Side-chain replacements in a nanobody against a helix-turn-helix domain-containing protein

The starting design was a 125-residue nanobody, modelled with all three of its binding loops (CDR1 to CDR3) against a helix-turn-helix domain-containing protein.

Target sequence: MGLDQIIKESIREVVREEIQAALAQFQQQSQPNKVMRVKEAAEYLNIAVCRMYELASHPQFPVIREGRKLLFLQKDLEAWLETQKEVI

Starting design: QVQLVETGGGLVQAGGSLRLSCAASGRSIKPYNVAWFRQAPGTEREFVALIKYDGTTDYADSVKGRFVISRDNDKNMAYLQMNSLKSEDTAIYYCGAGLGPLTAAMREPKDYLYWGQGTQVTVSS

Predicted starting complex, target first:
């Protein structure tokens, strides 16, 4: 299964009207760049933890390896999500 | 899929300047780290400069102080301003786009997923 296929499935799982509305209200301004471990990052993307490990194994997925720990920056995940939007 | 097209290459005398452009299409370049690499005949692609999605930049020692990378996300463009050109700057210049954590160096060709076709820069002495 290719990274593009996994990415598309992840995007569809993440989409919720309530989450989109909350993000739009907060727009943006400089949020702190939160550091997340695997479980929290999986919750942030609304995917299973095993899918998070699978994504993290791909060379282009933004993950920080600190020994055996996997760390994810919130801004990196947001940038990655932007690459997963379909082009109309 | 992001398509990248480099322009702005050409022949220039040593000491001169060129500005390379990297035009992206298909998707926004905004979430990507963008880099320029160059390749002279018989060599591997060599890192030149990068600009990350947050705007931070990094340069190879051989070009630091002479080259300036920039991006314009609204126009879906990245640029490499090359000043004080030397004969050793002669190469094909490639624009690449890729993902990676902000803490990564992103200095190797394998860090980049999409590539343009390259534009030739020739610096005559």
């Amino acid at each position: 299964m290719g990274l593009d296929q996994i990415i598309k499935e992840s995007i569809r799982e993440v989409v919720r009207e309530e989450i989109q509305a909350a993000l739009a209200q907060f727009q943006q301004q400089s949020q702190p760049n939160k550091v997340m471990r695997v479980k929290e990052a999986a919750e942030y993307l609304n995917i299973a933890v095993c899918r998070m490990y699978e994504l993290a194994s791909h060379p282009q997925f933004p993950v920080i390896r600190e020994g055996r720990k996997l760390l994810f920056l919130q801004k990196d995940l947001e940038a990655w999500l932007e690459t997963q939007k379909e082009v109309i | 899929q992001v398509q990248l097209v480099e322009t702005g290459g050409g022949l220039v005398q040593a000491g001169g300047s060129l500005r390379l452009s990297c035009a992206a299409s298909g998707r926004s370049i905004k979430p990507y780290n963008v880099a320029w690499f160059r390749q002279a005949p018989g060599t591997e692609r060599e890192f030149v400069a990068l600009i990350k999605y947050d705007g931070t930049t990094d340069y190879a020692d051989s070009v630091k102080g002479r080259f300036v990378i920039s991006r314009d996300n609204d126009k879906n463009m990245a640029y490499l301003q090359m000043n004080s050109l030397k004969s050793e700057d002669t190469a094909i210049y490639y624009c690449g786009a890729g993902l990676g954590p902000l803490t990564a160096a992103m200095r190797e060709p394998k860090d980049y997923l999409y590539w343009g076709q390259g534009t030739q820069v020739t610096v005559s002495s």

In sequential rather than antibody numbering, the binder's Arg27, Pro31 and Tyr32 (CDR1) and Tyr53 (CDR2) lay along the target helix bearing Lys75, Asp76, Ala79, Glu82 and Thr83. CDR3 reached both this helix and the target stretch from Gln60 to Ile64. All structures and binding effects described here, however plausible, were computed rather than measured. Each variant was made from the best design so far, called the template, and its replacements were kept only if it ranked higher.

The first variant combined Gly26Phe in CDR1 with Thr103Tyr and Lys110Ser in CDR3, at positions that only grazed target Val87, Ile64 and Gln60, respectively. With these in place, the binder was predicted to bind far worse. No reliable binding mode emerged, perhaps because the added rings lacked room.

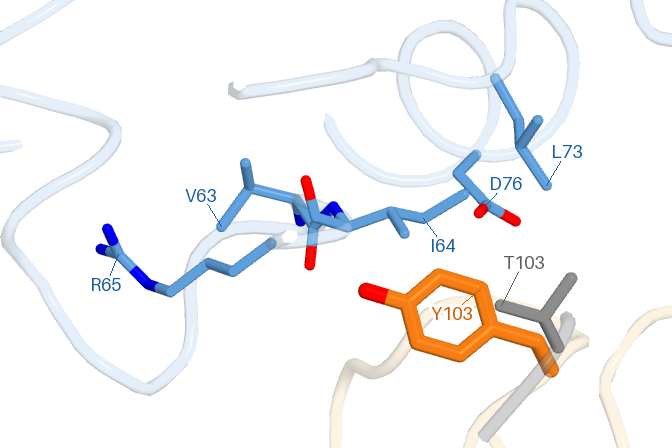
Thr103Tyr near target Ile64, Leu73 and Asp76, with the old side chain gray, the new one orange and target residues blue. Only one of the repeated predictions is pictured each time, with dashes for its possible hydrogen bonds; a bond that most other predictions lack is treated as absent in the text.

Gly100Lys and Thr103Trp altered CDR3 where the glycine brushed target Pro62 and Asp76, and the threonine target Ile64. The resulting binder ranked below the template in predicted binding. Its placement was uncertain, and either large side chain may have crowded the interface.

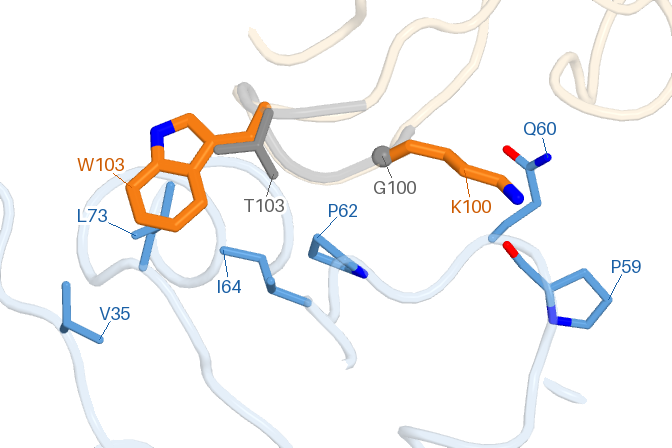
Gly100Lys and Thr103Trp overlaid on the template pose, near target Pro62 and Ile64.

Gly26Ala, beside target Val87, was joined by Leu99Thr and Leu102Pro in CDR3. Leu99 had rested against target Gln60 and Thr83, and the two leucines made backbone hydrogen bonds to target Gln60 and Asp76, respectively. This variant was expected to bind much more weakly, and it could not be placed reliably. Proline lacks an amide hydrogen and restricts the backbone, so it may have disrupted the bond to Asp76.

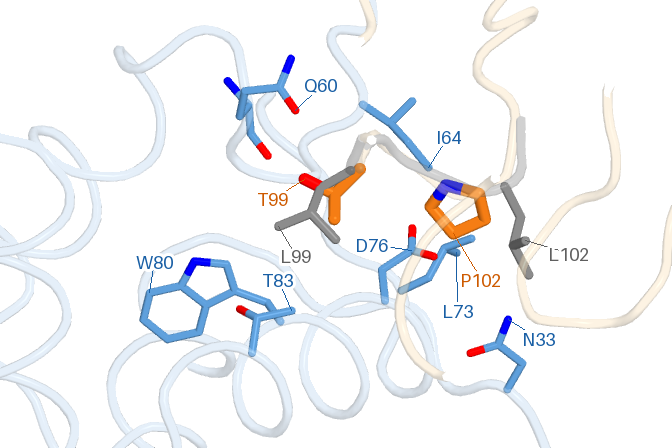
Leu99Thr and Leu102Pro overlaid on the template pose, near target Gln60, Asp76 and Thr83.

Gly26Trp, again beside target Val87, came with Tyr53Arg. The tyrosine had hydrogen-bonded to the target backbone at Lys75 and Asp76, and to the Asp76 side chain. Together, the replacements were predicted to impair binding. No dependable pose resulted, possibly because a flexible arginine could not reproduce the ring's precisely held hydroxyl.

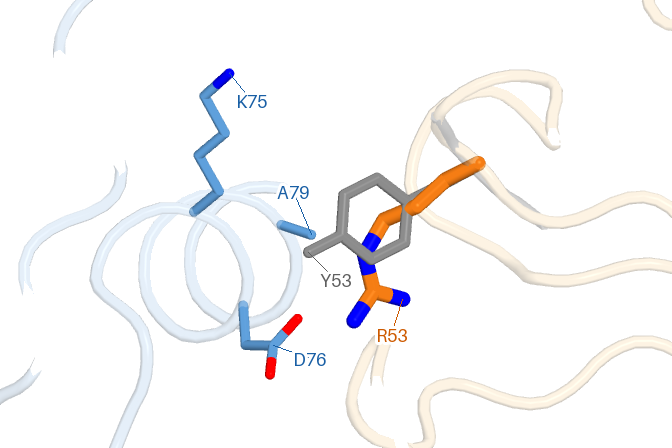
Tyr53Arg overlaid on the template pose, near target Lys75, Asp76 and Ala79.

Asp111Leu and Tyr112Ala changed two CDR3 neighbours of target Gln60, the first bonded to it through the backbone and the second in marginal contact. With both in place, the binder was predicted to bind far worse. Its position was unresolved, and the original side chains may have been supporting the loop's shape.

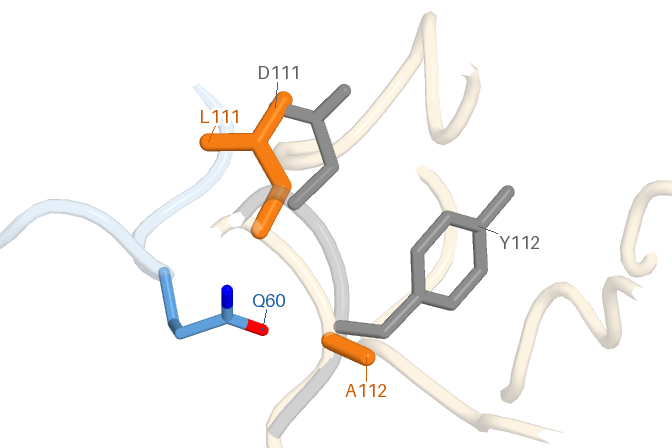
Asp111Leu and Tyr112Ala overlaid on the template pose, near target Gln60.

Tyr32Gly alone removed the CDR1 ring that lay against target Thr83. In computed binding, this variant ranked far below the template. No convincing complex formed in the model, suggesting that the ring supplied important packing, steadied CDR1, or both.

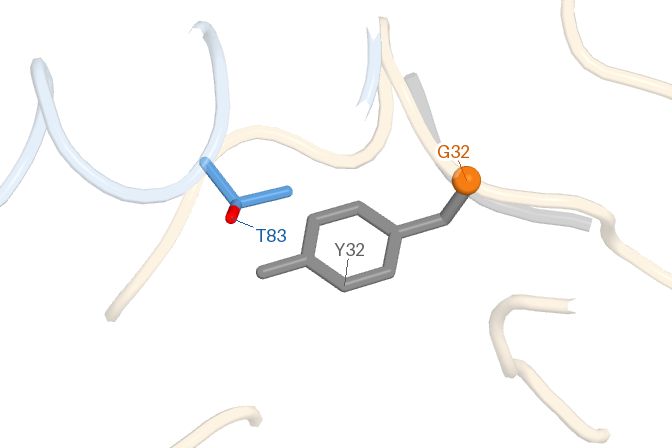
Tyr32Gly beside target Thr83.

Ser28Arg changed a CDR1 residue with no consistent target contact, while Leu99Val shortened the side chain lying on target Gln60 and Thr83. The variant was expected to bind more tightly and became the template. Val99 kept the backbone bond to target Gln60 and packed against Gln60 and Pro62, whereas Arg28 found no steady partner. Compact valine may have suited this site, but the two contributions were not separated here.

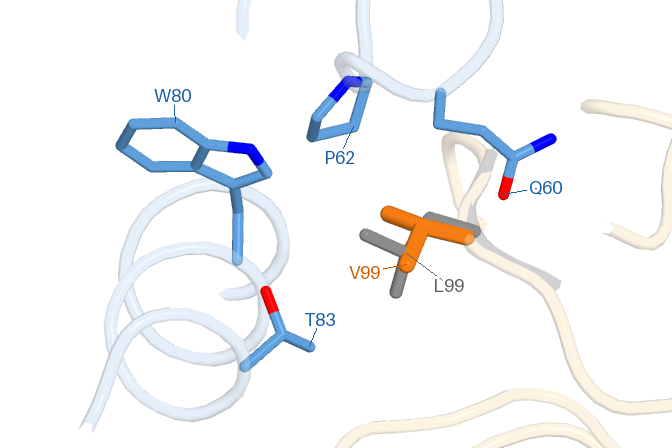
Leu99Val among target Gln60, Pro62, Trp80 and Thr83.

Arg27Leu, Tyr53Phe and Asp111Arg each replaced a hydrogen-bonding residue. Their target partners had been the backbone of Thr83 and Lys85 for Arg27, Lys75 and Asp76 for Tyr53, and Gln60 for Asp111. Introduced together, they were predicted to weaken binding. Phe53 still packed against target Lys75 and Ala79, but all three positions lost their hydrogen bonds, as did the binder's Val99. These combined losses probably explained the decline.

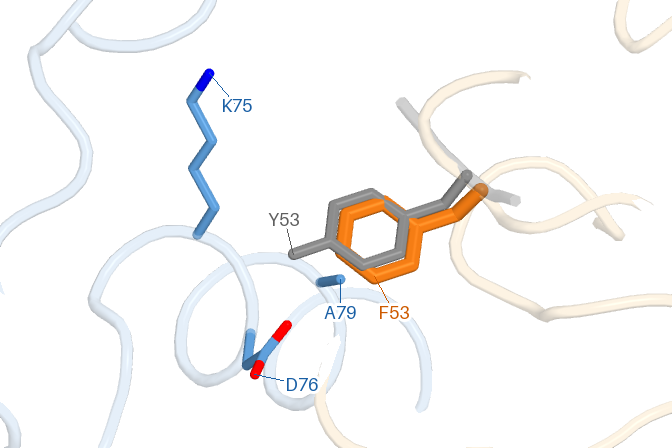
Tyr53Phe beside target Lys75, Asp76 and Ala79.

Gly100Tyr and Pro101Leu enlarged a glycine that skimmed target Pro62 and Asp76 and a proline that sat on target Pro62, Val63 and Ile64. With this pair, the binder was predicted to bind far worse. It had no well-defined pose, perhaps because this part of CDR3 lay too close to the target to accept bulk.

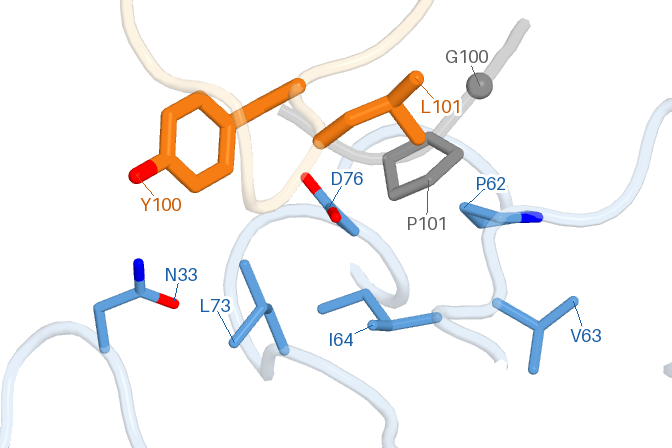
Gly100Tyr and Pro101Leu near target Pro62, Val63, Ile64 and Asp76.

Arg28Ala removed a charged side chain that had no persistent target contact. The variant ranked below the template in predicted binding. Alanine made no such contact either, so the contacts did not explain the result, although a longer-range electrostatic role for arginine was conceivable.

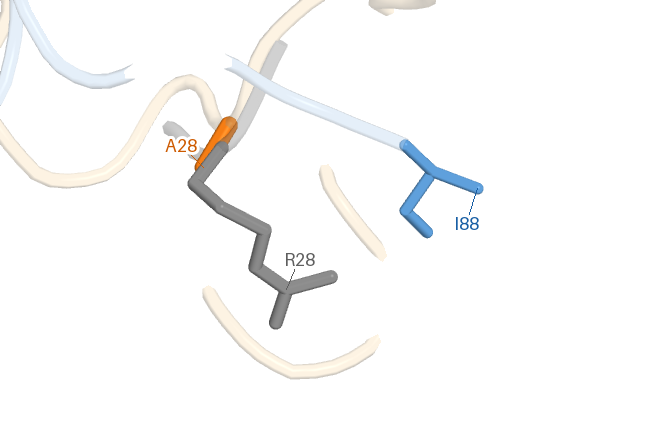
Arg28Ala shown with target Ile88.

Val99Phe enlarged the residue against target Gln60 and Pro62, and Leu102Ala trimmed the one whose backbone bonded to target Asp76. Much weaker binding was expected of this variant. The model gave no trustworthy arrangement, which could reflect crowding by the ring, loss of the leucine's support, or both.

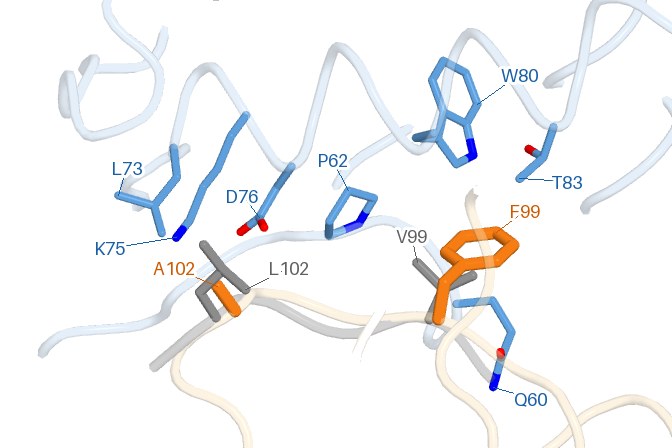
Val99Phe and Leu102Ala near target Gln60, Pro62, Leu73 and Asp76.

Pro101Ala reduced the residue covering target Pro62, Val63 and Ile64, while Ala105Pro changed a CDR3 position without steady contact. The pair had essentially no predicted effect on binding and was not kept. Ala101 packed against target Pro62 alone, suggesting that the wider contacts of proline were dispensable, unless Pro105 compensated.

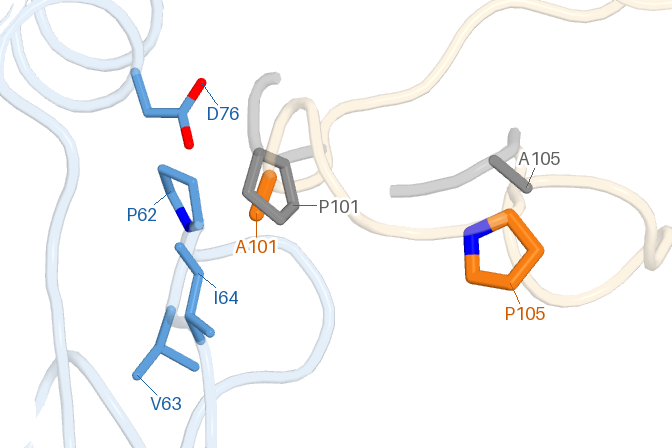
Pro101Ala and Ala105Pro shown with target Pro62, Val63 and Ile64.

Pro101Ala recurred with Pro31Tyr and Leu113Ala. Pro31 had lain on target Ala79, Glu82 and Thr83, and Leu113 of CDR3 on target Gln60. With these three, the binder was predicted to bind better, and all were carried forward. Tyr31 packed against target Ala79 and Glu82, Ala113 still met Gln60, and Ala101 made only glancing contacts. The tyrosine may have covered the helix more fully, though its effect was not isolated.

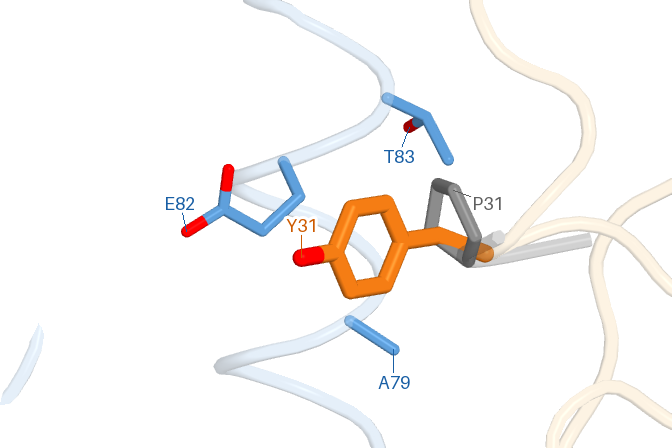
Pro31Tyr beside target Ala79, Glu82 and Thr83.

Gly98Leu added a side chain where CDR3 just reached target Gln60. Its modelled binding placed this variant far below the new template. Its pose could not be established, and the loop may have needed the small size or backbone freedom of glycine.

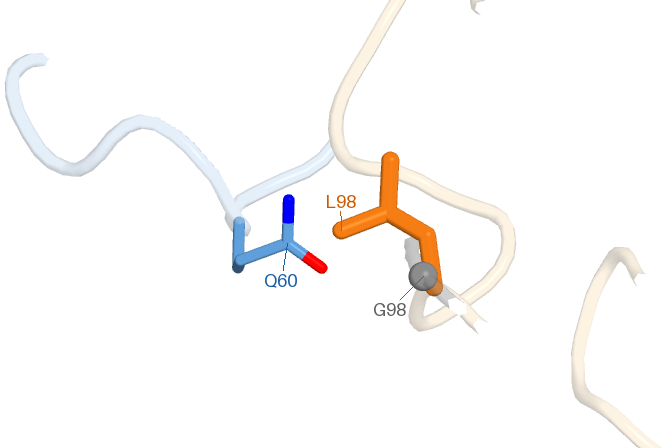
Gly98Leu overlaid on the template pose, near target Gln60.

Gly26Met replaced the glycine that now brushed target Val87 and Ile88. The variant was expected to bind much more weakly. Met26 scarcely met target Glu86. The binder's Arg27 came to lie against that glutamate but lost its bonds to the target backbone at Thr83 and Lys85, and Arg28 lost a contact it had acquired with target Ile88. The interface apparently rearranged without gaining a hydrogen bond in return.

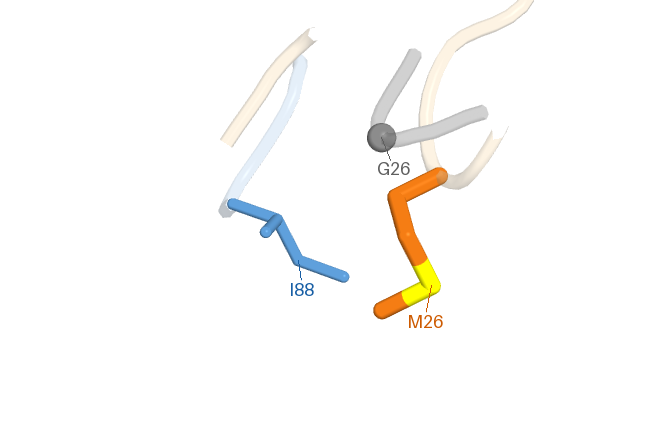
Gly26Met near target Ile88, with the template overlaid on the new pose.

Tyr31Phe removed the hydroxyl from the ring on target Ala79 and Glu82, and Gly98Glu put a charge on the residue grazing target Gln60. Together they were predicted to impair binding severely, and no clear pose remained. Given the Gly98Leu result, the loss of glycine was the likelier cause.

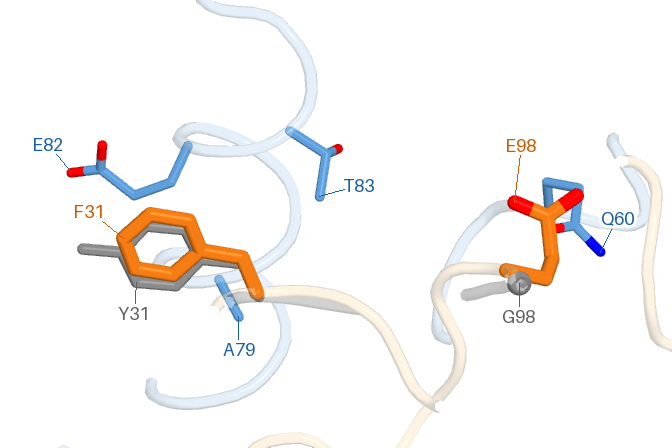
Tyr31Phe and Gly98Glu overlaid on the template pose, near target Gln60, Ala79 and Glu82.

Gly26Thr placed a small polar side chain where glycine had lightly touched target Val87 and Ile88. With it, the binder was predicted to bind better and became the template. Thr26 hydrogen-bonded to target Glu86, while Arg28 formed a salt bridge with target Glu82 and packed against Lys85. The Arg27 bonds and the contact with target Ile88 disappeared, as with methionine, but here the new polar interactions seemed to outweigh the loss.

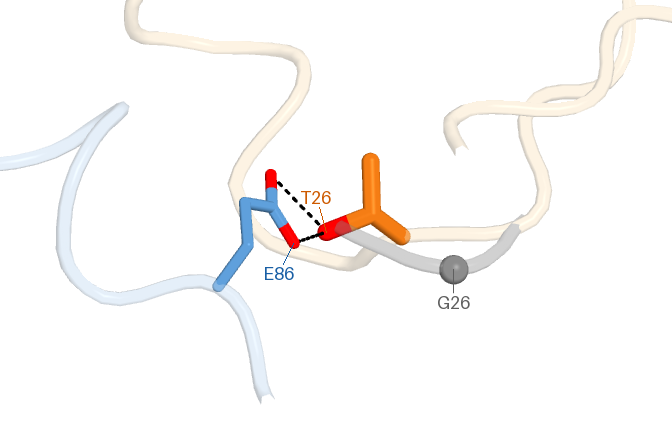
Gly26Thr near target Glu86, with the previous template overlaid on the new pose.

Tyr31Trp, Tyr53Ala and Ala101Met changed, respectively, the ring on target Ala79 and Glu82, the ring bonded to target Lys75 and Asp76, and the methyl on target Pro62. The variant ranked far below the template in predicted binding, with no secure placement. Losing the Tyr53 hydrogen bonds was one plausible cause, and added bulk at the other sites another.

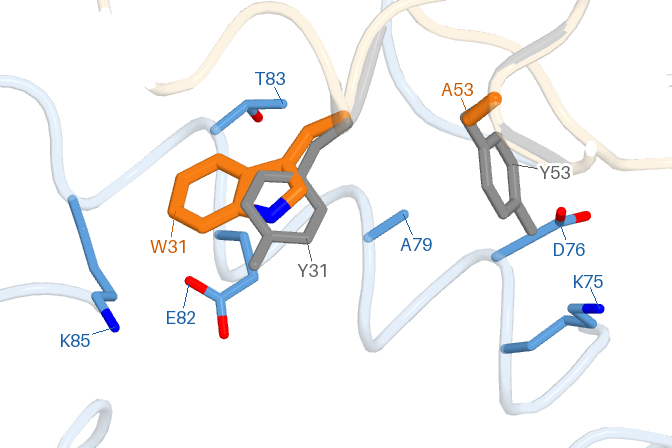
Tyr31Trp and Tyr53Ala overlaid on the template pose, near target Lys75, Asp76, Ala79 and Glu82.

Tyr31Asn exchanged the ring on target Ala79 and Glu82 for a short amide, and Ala101Val branched the side chain on target Pro62. This variant was expected to bind far more weakly. Its binding mode was uncertain, and either lost helix packing or crowding in CDR3 could have been responsible.

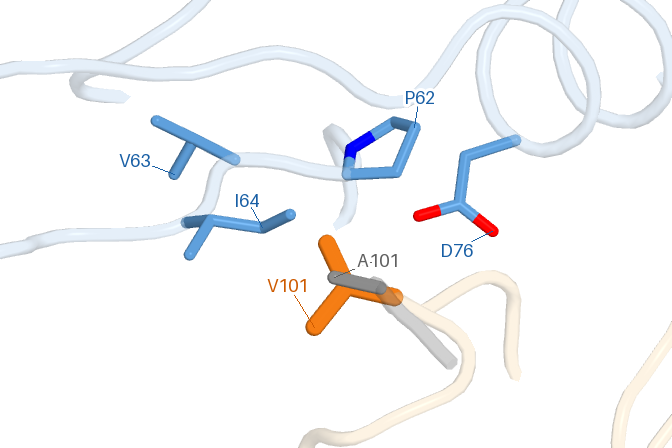
Ala101Val overlaid on the template pose, near target Pro62, Val63 and Ile64.

The best design overall carried Gly26Thr, Ser28Arg, Pro31Tyr, Leu99Val, Pro101Ala and Leu113Ala. Its interface was modelled with confidence, and it was predicted to bind far better than the starting design.

Final design: QVQLVETGGGLVQAGGSLRLSCAASTRRIKYYNVAWFRQAPGTEREFVALIKYDGTTDYADSVKGRFVISRDNDKNMAYLQMNSLKSEDTAIYYCGAGVGALTAAMREPKDYAYWGQGTQVTVSS

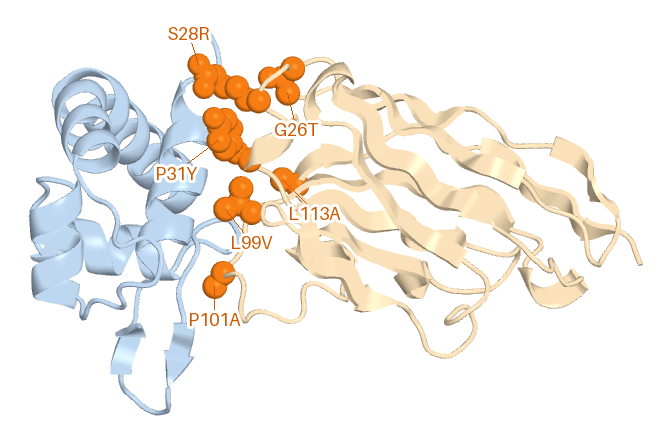
The final complex, with the target pale blue, the binder pale orange and side chains differing from the start as orange spheres.

The predictions favored a binder that met the target helix and the adjoining loop with aromatic rings and well-placed polar groups. The binder's Tyr53 hydrogen-bonded to target Lys75 and Asp76, Tyr31 covered target Ala79 and Glu82, and Tyr32 lay on target Thr83 while bonding to Glu86. Threonine at binder position 26 offered that glutamate another hydrogen bond, and arginine at 28 paired with target Glu82.

Around target Gln60 and Pro62, the favored CDR3 was compact, with glycine at 98 and 100, valine at 99 and alanine at 101 and 113. Backbone hydrogen bonds joined Val99 and Asp111 to target Gln60, and Leu102 to target Asp76, with that leucine also resting on target Leu73 and Lys75. Single replacements argued against methionine at 26, leucine at 98, and removing the Arg28 or Tyr32 side chain. Combined replacements argued, less directly, against bulky additions at 99 to 101 or 103 and against disturbing Tyr53, Leu102 or Asp111.